# An antibody Fv against a bacterial cytoplasmic protein

The target, a bacterial cytoplasmic protein or possibly one domain of it: MYRQLSLFSEEDDEEQQERKEIDDIDLNPLFERLAQSKFRSSFYLNAKDQEYIRQKGWKKIEESTREIIAKRLAPAAIPNDGKQTPMRHGIFPPFIAQHATGCCCRNCLEKWHGIPKGKPLTMKEQIYITRVVMEWLHRQY

The starting antibody Fv: VH: EVKLLESGPGLVAPSESLSITCTISGFSITENHISWIRQPPGKGLEWLGVIFVRGKKSFNSLFKSRLSITRDNSKSQVFLEMDSLQTDDTAMYYCAKSLNFPAMDYWGQGTSVTVSS VL: EIVMTQSPKFMSTSIGDRVNITCKATQNVENEVTWYQQKPGQSPQALIFLASDRATGVPARFTGSGSGTDFTLTINNVKSEDLADYFCLQLDGDPLTFGSGTKLEIK

Structure prediction before any mutation:
Amino acid sequence: MYRQLSLFSEEDDEEQQERKEIDDIDLNPLFERLAQSKFRSSFYLNAKDQEYIRQKGWKKIEESTREIIAKRLAPAAIPNDGKQTPMRHGIFPPFIAQHATGCCCRNCLEKWHGIPKGKPLTMKEQIYITRVVMEWLHRQY
Amino acid sequence: EVKLLESGPGLVAPSESLSITCTISGFSITENHISWIRQPPGKGLEWLGVIFVRGKKSFNSLFKSRLSITRDNSKSQVFLEMDSLQTDDTAMYYCAKSLNFPAMDYWGQGTSVTVSS
Amino acid sequence: EIVMTQSPKFMSTSIGDRVNITCKATQNVENEVTWYQQKPGQSPQALIFLASDRATGVPARFTGSGSGTDFTLTINNVKSEDLADYFCLQLDGDPLTFGSGTKLEIK
């Protein structure tokens, strides 16, 4: 039992190490840059958004965010990129966070985060984007 | 029906202060951002600043030291104040609302302000 | 500040024509451009949000296109009521900046 868990932990350690590296990044400089943009700083959570988060819980919100990033943002080519992330309140607060943090399209990712277009997002990039989105949600909640 | 109406002094002497009131109806002042914009005679539009839904303010950095934006939710009013006016502050002054981001979707009719001795 | 260079400054056209008005930004503003129409004696009215999304009630003959630094407002089948000044606005930088405007006249 413990030897098998240790072997699986070593195989998962690469992904866990990437998360630890991402969790150690200081996001304050990013958020200071975003605050200088009137467009990005105009986004907020309203009462419906806060109720959605309260009902679903933070763990579920993060899981759903990770799934959306992987499915809708990670592909190298995205039909109508920039039009697939809604801005409407009360549906799914991480969509608003994506707009607020420059994570709503591949052009935005390149400009705000230095993540190049034309290639699928790596797992490390997806973990980073998820952390940025969740950090904004926590700061706004 | 969405409506914004600016009310200001019309004429202001140089070095004095400007105060303009934006009176709002047909939408909630607490669910919309309110921006201030001006248009000098024969010139383009200049964005001055915004008060966001949650009450935080952001100003055009070129005017930041001279501007103040406040609101009174109970009266559905937003106020622009500008200090140390000079003749080049002569303009039509507008308030405008926006829902999700600072792109204004409805504008007031504007109020003319002339800075002259 | 981000400068929005708008052209043409002046345009005279006939009813039924197709008109293109352009804005060029001094740096990448993504799709964060709004187009406004200001009819004589009136305040501005929104036409296009986010480079290409028509505002509520705006006729389909108004279309917006572009991204990055080059943006175009197209008016198809020009009508007499389209006599106005047209402005772009970028939302990316500080301050928000408008184009210098295009005056459209109808022959």
């Amino acid at each position: 039992m413990y030897r098998q868990l240790s072997l699986f932990s070593e195989e998962d350690d690469e992904e866990q190490q990437e998360r630890k590296e991402i969790d150690d990044i200081d996001l304050n400089p990013l958020f200071e840059r975003l605050a200088q943009s009137k467009f990005r700083s105009s986004f907020y959570l309203n009462a419906k958004d806060q109720e959605y988060i309260r009902q679903k819980g933070w763990k579920k919100i993060e899981e759903s965010t990770r799934e959306i990033i992987a499915k809708r943002l990670a592909p190298a080519a995205i039909p109508n990129d920039g039009k697939q992330t809604p801005m409407r309140h009360g549906i799914f607060p991480p969509f608003i966070a994506q707009h607020a943090t420059g994570c709503c399209c591949r052009n935005c990712l390149e400009k705000w985060h230095g993540i190049p277009k034309g290639k699928p997002l790596t797992m490390k990039e997806q973990i980073y984007i998820t952390r940025v989105v969740m950090e904004w949600l926590h700061r706004q909640y | 029906e969405v409506k914004l109406l600016e009310s200001g002094p019309g004429l202001v002497a140089p070095s004095e202060s400007l105060s303009i009131t934006c009176t709002i109806s047909g939408f909630s002042i607490t669910e919309n951002h309110i921006s201030w914009i001006r248009q000098p005679p024969g010139k383009g539009l200049e964005w001055l600043g915004v008060i966001f839904v949650r009450g935080k303010k952001s100003f055009n950095s070129l005017f930041k030291s001279r501007l103040s934006i406040t609101r009174d939710n109970s009266k559905s009013q937003v106020f622009l104040e500008m200090d140390s006016l000079q003749t080049d502050d002569t303009a039509m002054y507008y308030c405008a609302k926006s829902l999700n981001f600072p792109a204004m979707d409805y504008w007031g009719q504007g109020t003319s302000v002339t800075v002259s001795s | 500040e981000i400068v929005m260079t708008q052209s043409p400054k002046f345009m005279s056209t006939s009813i039924g024509d197709r008109v293109n008005i352009t804005c060029k930004a001094t740096q990448n503003v993504e799709n964060e451009v709004t187009w406004y129409q200001q009819k004589p004696g009136q305040s501005p009215q929104a036409l296009i949000f986010l480079a290409s999304d028509r505002a509520t009630g705006v006729p389909a003959r108004f279309t917006g296109s572009g991204s990055g630094t080059d943006f175009t407002l197209t008016i198809n089948n020009v009508k007499s009521e389209d006599l106005a000044d047209y402005f772009c606005l970028q939302l990316d930088g500080d301050p928000l900046t408008f184009g210098s405007g295009t005056k459209l006249e109808i022959k």

The site centres on target residues Lys38, Phe39, Arg40, Ser41 and Ser42 in a helix, flanked by Ser37 and Tyr44 in loops. Lys83, Met87, Cys108, Lys111 and Trp112 add to a surface that mixes hydrophobic groups with positive charge.

Binder residues are marked HC (heavy chain) or LC (light chain); unmarked residues belong to the target. Numbering is sequential along each chain and follows no antibody scheme. All structures and binding effects here are computed, not measured. Each mutant is built from, and compared with, the best design so far, called the template.

## The loops around Phe39 and Ser42

What happens with HC Glu31Asp/Asn100Lys/Phe101Lys?

Prediction: the mutant binds worse, with no reliable pose. In the template, HC Glu31 grazes Tyr44, the HC Asn100 backbone hydrogen-bonds to Ser42, and HC Phe101 rests against Phe39 and Met87. Lysine plausibly suits that hydrophobic patch poorly, though no swap is tested alone.

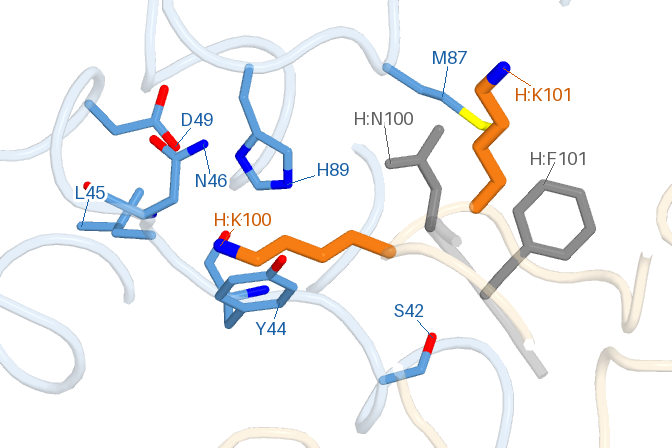
HC Asn100Lys/Phe101Lys laid onto the template's pose near Ser42, Tyr44 and Met87, with old side chains gray, new ones orange and target residues blue. The close-ups each come from a single predicted structure, whose polar contacts are dashed; only those that persist from model to model count as bonds in the text.

How does HC Phe52His with LC Leu50Tyr fare?

Prediction: affinity decreases, and the binder's placement becomes uncertain. HC Phe52 normally lies against Ser42, and LC Leu50 against Phe39 and Met87. Both replacements add polar groups at packing positions, and either could be responsible.

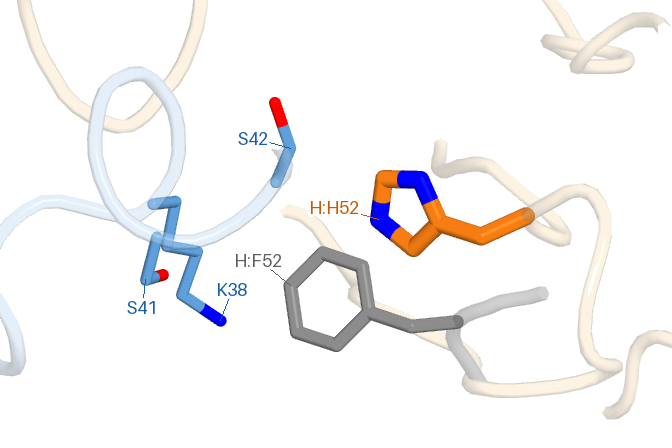
HC Phe52His beside Lys38, Ser41 and Ser42.

What about HC Pro102Tyr alone?

Prediction: binding is worse, and no convincing complex emerges. HC Pro102, in CDR-H3, nestles among Lys38, Phe39 and Ser42, where a large aromatic ring may not fit.

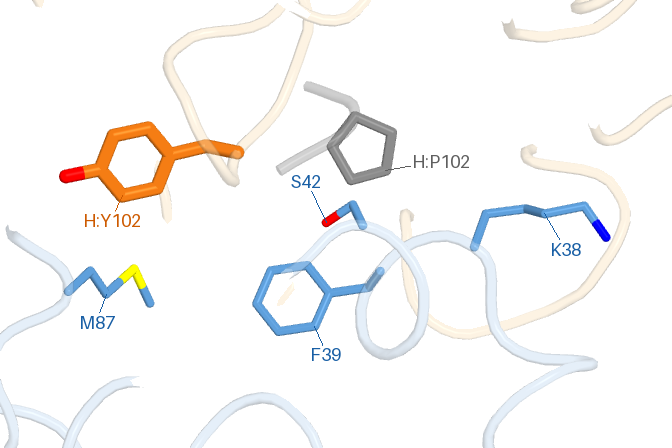
HC Pro102Tyr laid onto the template's pose near Lys38, Phe39 and Ser42.

## The lysines and the neighbouring core

What does LC Asp92Tyr do?

Prediction: affinity decreases, leaving the pose in doubt. LC Asp92, in CDR-L3, forms a salt bridge with Lys111. Tyrosine cannot supply that negative charge, which likely explains the result.

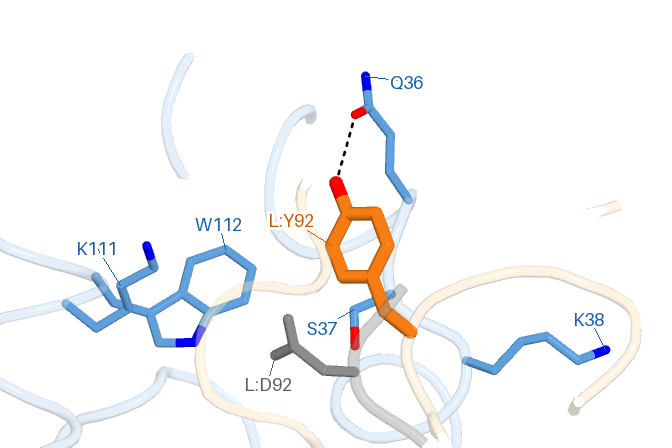
LC Asp92Tyr near Ser37, Lys38, Lys111 and Trp112.

How does HC Asn100Asp combine with LC Glu30Gln?

Prediction: this pair binds worse and cannot be placed with confidence. LC Glu30 ordinarily forms salt bridges with Arg40 and Lys111 and hydrogen-bonds to Trp112. Glutamine removes its charge while HC Asp100 adds one beside Ser42, and the two effects cannot be separated.

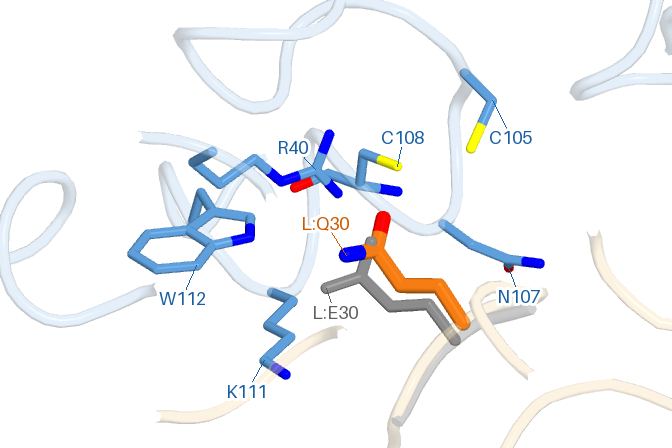
LC Glu30Gln laid onto the template's pose near Arg40, Lys111 and Trp112.

What follows from HC Asn100Lys with LC Asn31Ser/Asp94Ser?

Prediction: worse binding, without a dependable pose. LC Asn31 has no steady contact to lose, but serine cannot keep the salt bridge from LC Asp94 to Lys38. HC Lys100 also adds positive charge against an already positive site, so there is more than one suspect.

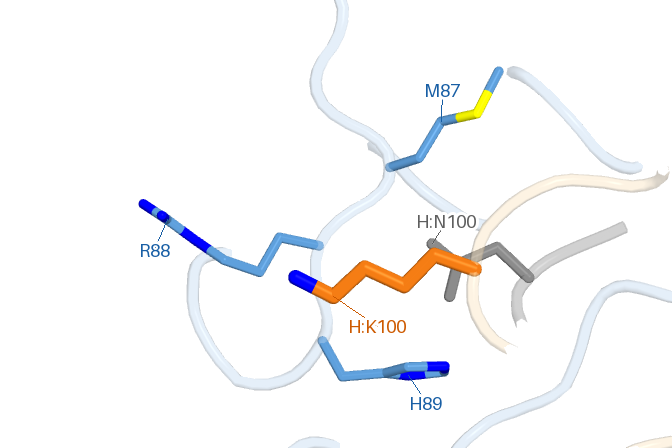
HC Asn100Lys laid onto the template's pose near Met87, Arg88 and His89.

And HC His33Trp with LC Leu91Tyr/Leu96Tyr?

Prediction: affinity decreases, and the arrangement is unresolved. In the template, HC His33 hydrogen-bonds to the Ser42 backbone and touches Ser42 and Tyr44. LC Leu91 holds Phe39 by packing and a backbone hydrogen bond, while LC Leu96 lies along Lys38. Enlarging all three may overcrowd the centre.

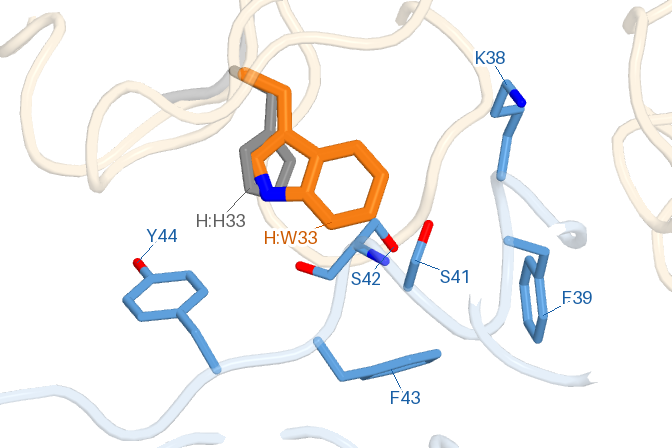
HC His33Trp laid onto the template's pose near Ser42, Phe43 and Tyr44.

Where does HC Phe101Met with LC Asp53Glu/Asp92Leu lead?

Prediction: the mutant binds worse, with no trustworthy pose. Methionine keeps HC position 101 hydrophobic, and glutamate keeps the charge with which LC Asp53 meets Lys83. LC Leu92 cannot form the Lys111 salt bridge, making it the likeliest cause, though unproven.

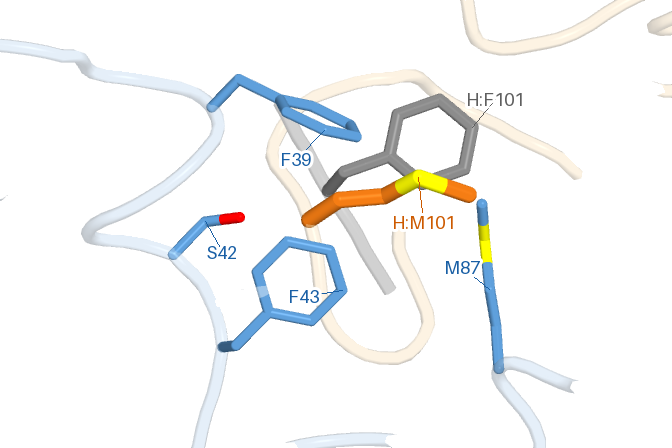
HC Phe101Met near Phe39, Ser42 and Met87.

What comes of HC Arg54Ile with LC Asn31Arg/Asp53Tyr?

Prediction: affinity stays about the same. HC Ile54 still touches Tyr44 but gives up the arginine's hydrogen bonds to Gln140. LC Arg31 gains a hydrogen bond to the Asp81 backbone, and LC Tyr53 leans on Lys83 in place of a salt bridge. The backbone bond between LC Leu91 and Phe39 disappears. Gains and losses may cancel, and the template is retained.

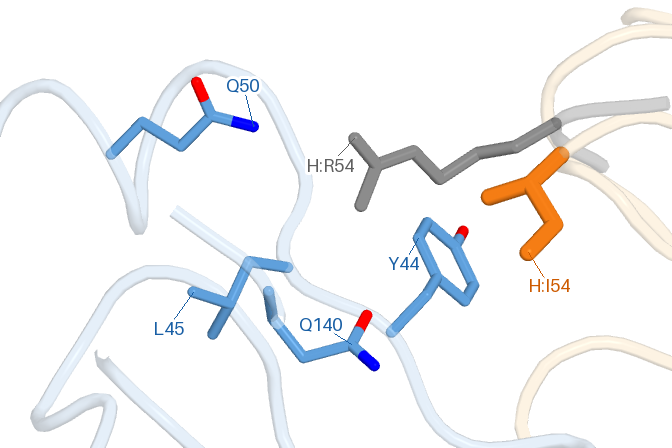
HC Arg54Ile near Tyr44, Leu45 and Gln140.

How about HC Ile34Val/Phe101Pro with LC Asp92Gly?

Prediction: binding is worse, and the pose is unreliable. HC Ile34 has no steady target contact. Proline replaces the ring that meets Phe39 and Met87, but this mutant also removes LC Asp92, so HC Pro101 cannot be singled out.

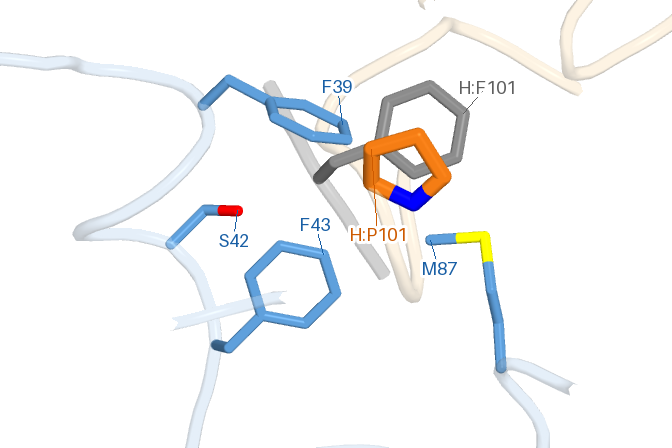
HC Phe101Pro near Phe39, Ser42 and Met87.

What is the effect of LC Asp94Tyr alone?

Prediction: affinity decreases, with no clear binding arrangement. Tyrosine, like serine earlier, cannot form the salt bridge to Lys38, which suggests that this lysine needs an acidic partner. The starting design is still the template.

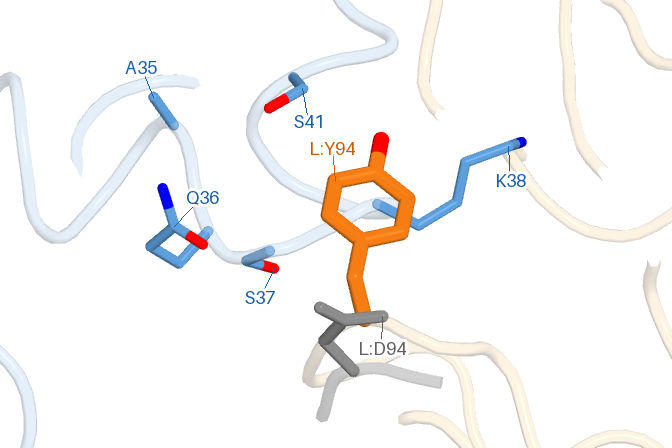
LC Asp94Tyr near Gln36, Ser37 and Lys38.

## The light chain loops

What happens with LC Ser52Asp?

Prediction: the mutant binds better and becomes the template. LC Ser52, in CDR-L2, has no steady contact, whereas aspartate forms a salt bridge with Lys83. This swap stands alone, so the gain is its own, probably through that charge pairing.

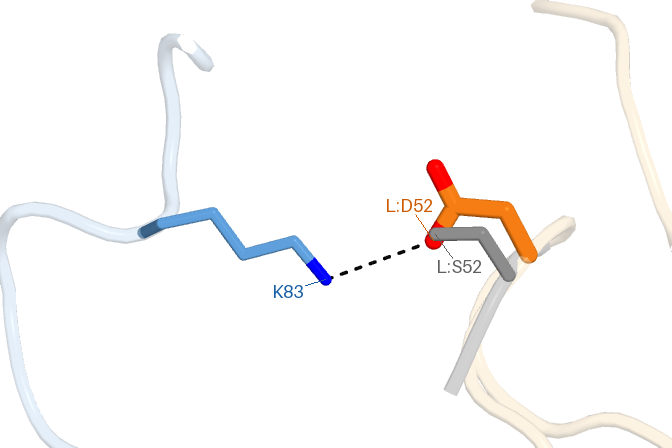
LC Ser52Asp beside Lys83.

How does HC Phe101Met with LC Glu30Val compare?

Prediction: affinity increases, and both swaps carry forward. HC Met101 keeps contact with Phe39 but loses Met87. LC Val30 gives up the bonds to Arg40, Lys111 and Trp112, and sits against Cys108 and Lys111. Hydrophobic packing may suit this spot, although neither swap is isolated. The earlier decrease with LC Gln30 therefore need not reflect lost charge.

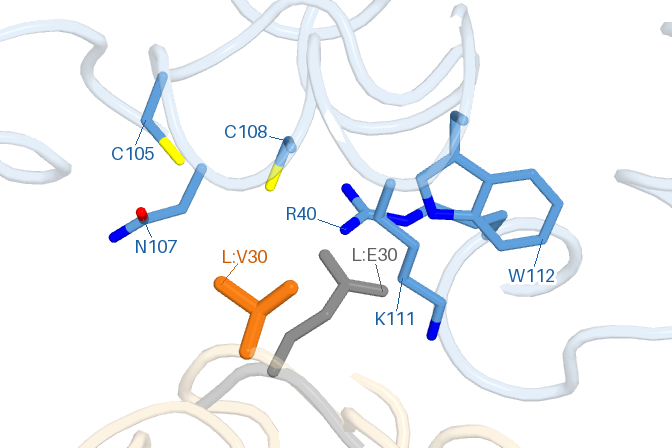
LC Glu30Val near Arg40, Cys108, Lys111 and Trp112.

What about LC Leu50Val/Asp92His?

Prediction: this mutant binds worse. The shorter LC Val50 touches Phe39 but no longer Met87. LC His92 trades the Lys111 salt bridge and a backbone bond to Ser37 for packing on Ser37 and a backbone bond to Lys38.

Elsewhere, HC Met101 reaches Met87, LC Val30 reaches Trp112 and LC Glu32 bonds to Ser37. However, HC Trp47 and HC Ser58 stop packing against Lys38, and HC Phe52 leaves Ser42. The new contacts apparently fail to offset the losses.

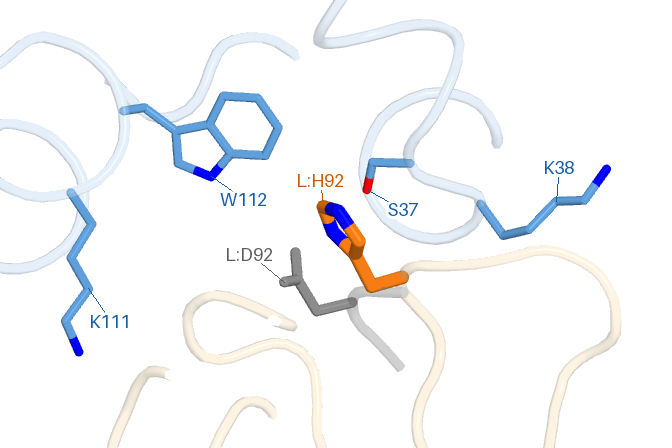
LC Asp92His near Ser37, Lys38 and Lys111.

## CDR-H3 and its surroundings

What does HC Leu99Gly/Pro102Met with LC Asp52Ser do?

Prediction: affinity increases, making this the template. HC Gly99 brushes Ser42, where leucine had no steady contact. HC Met102 lies against Lys38 and Ser42, whereas the proline in the preceding template met Lys38 and Phe39. The HC Glu31 backbone now bonds to Tyr44, and HC Asn100 touches Phe43. Restoring LC Ser52 gives up a helpful salt bridge to Lys83, so the gain probably comes from the CDR-H3 swaps, perhaps by letting the loop settle differently.

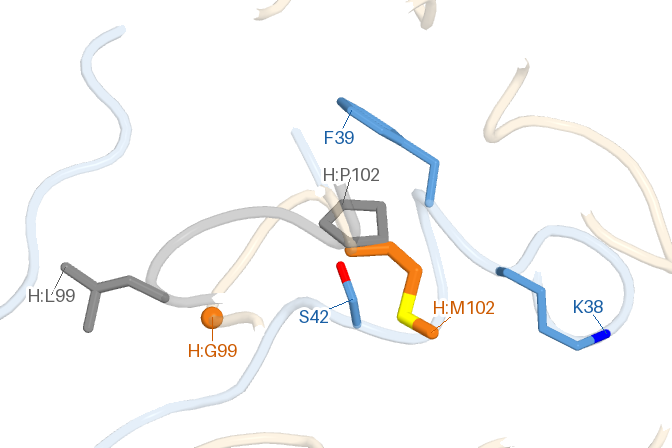
HC Leu99Gly/Pro102Met near Lys38, Phe39 and Ser42.

And HC Asn100Pro with LC Ser52Asp?

Prediction: the mutant binds far worse, and its pose shifts. LC Asp52 regains the Lys83 salt bridge. HC Pro100 makes a backbone bond to Ser42 but loses the asparagine's contact with Phe43 and hydrogen bond to His89. HC Arg54 also loses its bond to the Gln140 backbone. Since LC Ser52Asp helped on its own earlier, the proline is the likelier cause.

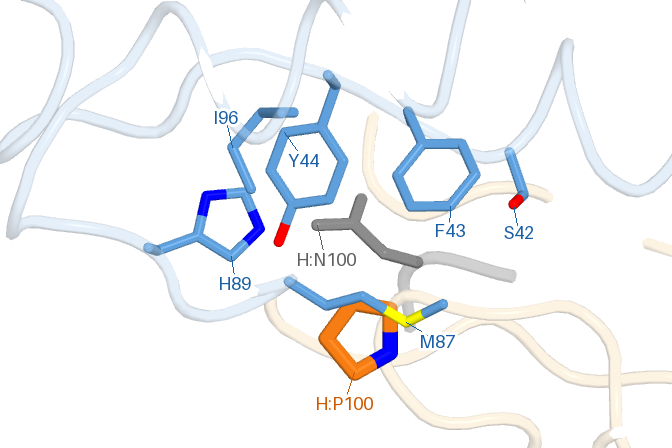
HC Asn100Pro near Ser42, Phe43 and His89.

How does HC Arg54Asn/Met101Pro/Met102Ile fare?

Prediction: binding is better, and all three swaps are kept. HC Asn54 has no steady contact, giving up the arginine's bonds to the Leu45 and Gln140 backbones. HC Pro101 keeps Phe39 but loses Met87 and a backbone bond to Ser42. HC Ile102 packs against Phe39 and Ser42 instead of Lys38 and Ser42. The contacts alone do not explain the gain; a stiffer loop fitting around Phe39 is one possibility.

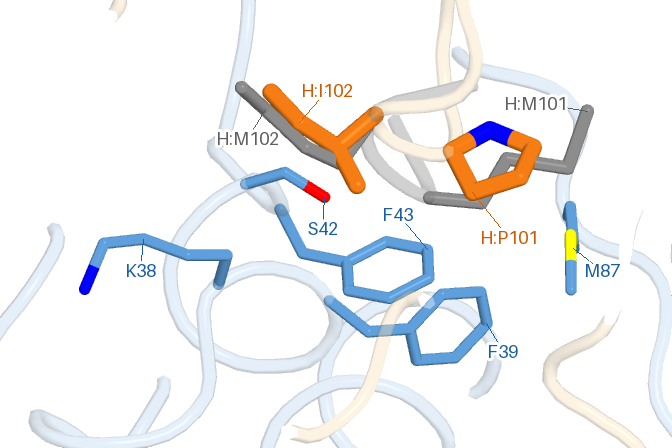
HC Met101Pro/Met102Ile near Phe39, Ser42 and Met87.

## The whole interface

This last mutant is the best design overall: VH: EVKLLESGPGLVAPSESLSITCTISGFSITENHISWIRQPPGKGLEWLGVIFVNGKKSFNSLFKSRLSITRDNSKSQVFLEMDSLQTDDTAMYYCAKSGNPIAMDYWGQGTSVTVSS VL: EIVMTQSPKFMSTSIGDRVNITCKATQNVVNEVTWYQQKPGQSPQALIFLASDRATGVPARFTGSGSGTDFTLTINNVKSEDLADYFCLQLDGDPLTFGSGTKLEIK

It differs from the start by HC Arg54Asn/Leu99Gly/Phe101Pro/Pro102Ile and LC Glu30Val. It is predicted to bind far better than the start, with a confidently modelled interface.

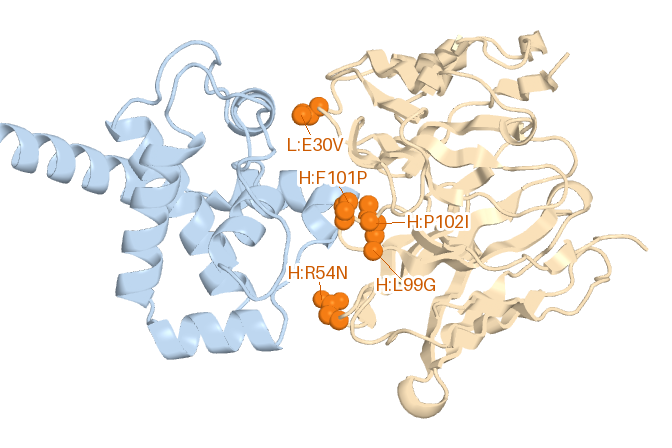
The final complex, with the target pale blue, the binder pale orange and side chains that differ from the start shown as orange spheres.

So what does this target want? The predictions favor a hydrophobic collar around Phe39, supplied by HC Pro101, HC Ile102, LC Leu50 and LC Leu91, with LC Val30 against Cys108 and Lys111. HC His33, HC Phe52 and HC Val53 cover Ser42 and Tyr44, while HC Trp47, HC Ser58 and LC Leu96 line Lys38.

They also favor well-placed acids, above all LC Asp92 for Lys111 and LC Asp94 for Lys38. LC Glu32 pairs with Arg40 and LC Asp53 with Lys83. An extra aspartate at LC position 52 helps, but the best design does without it.

The predictions argue against replacing LC Asp92 or LC Asp94, putting tyrosine at HC position 102, or crowding the centre with larger aromatics. Keeping HC Asn100 also looks prudent, since every mutant that changes it is predicted to bind worse, though always with other swaps present. Such combined results need care: HC Met101 and HC Pro101 each appear in one mutant predicted to bind worse than its template and in another predicted to bind better.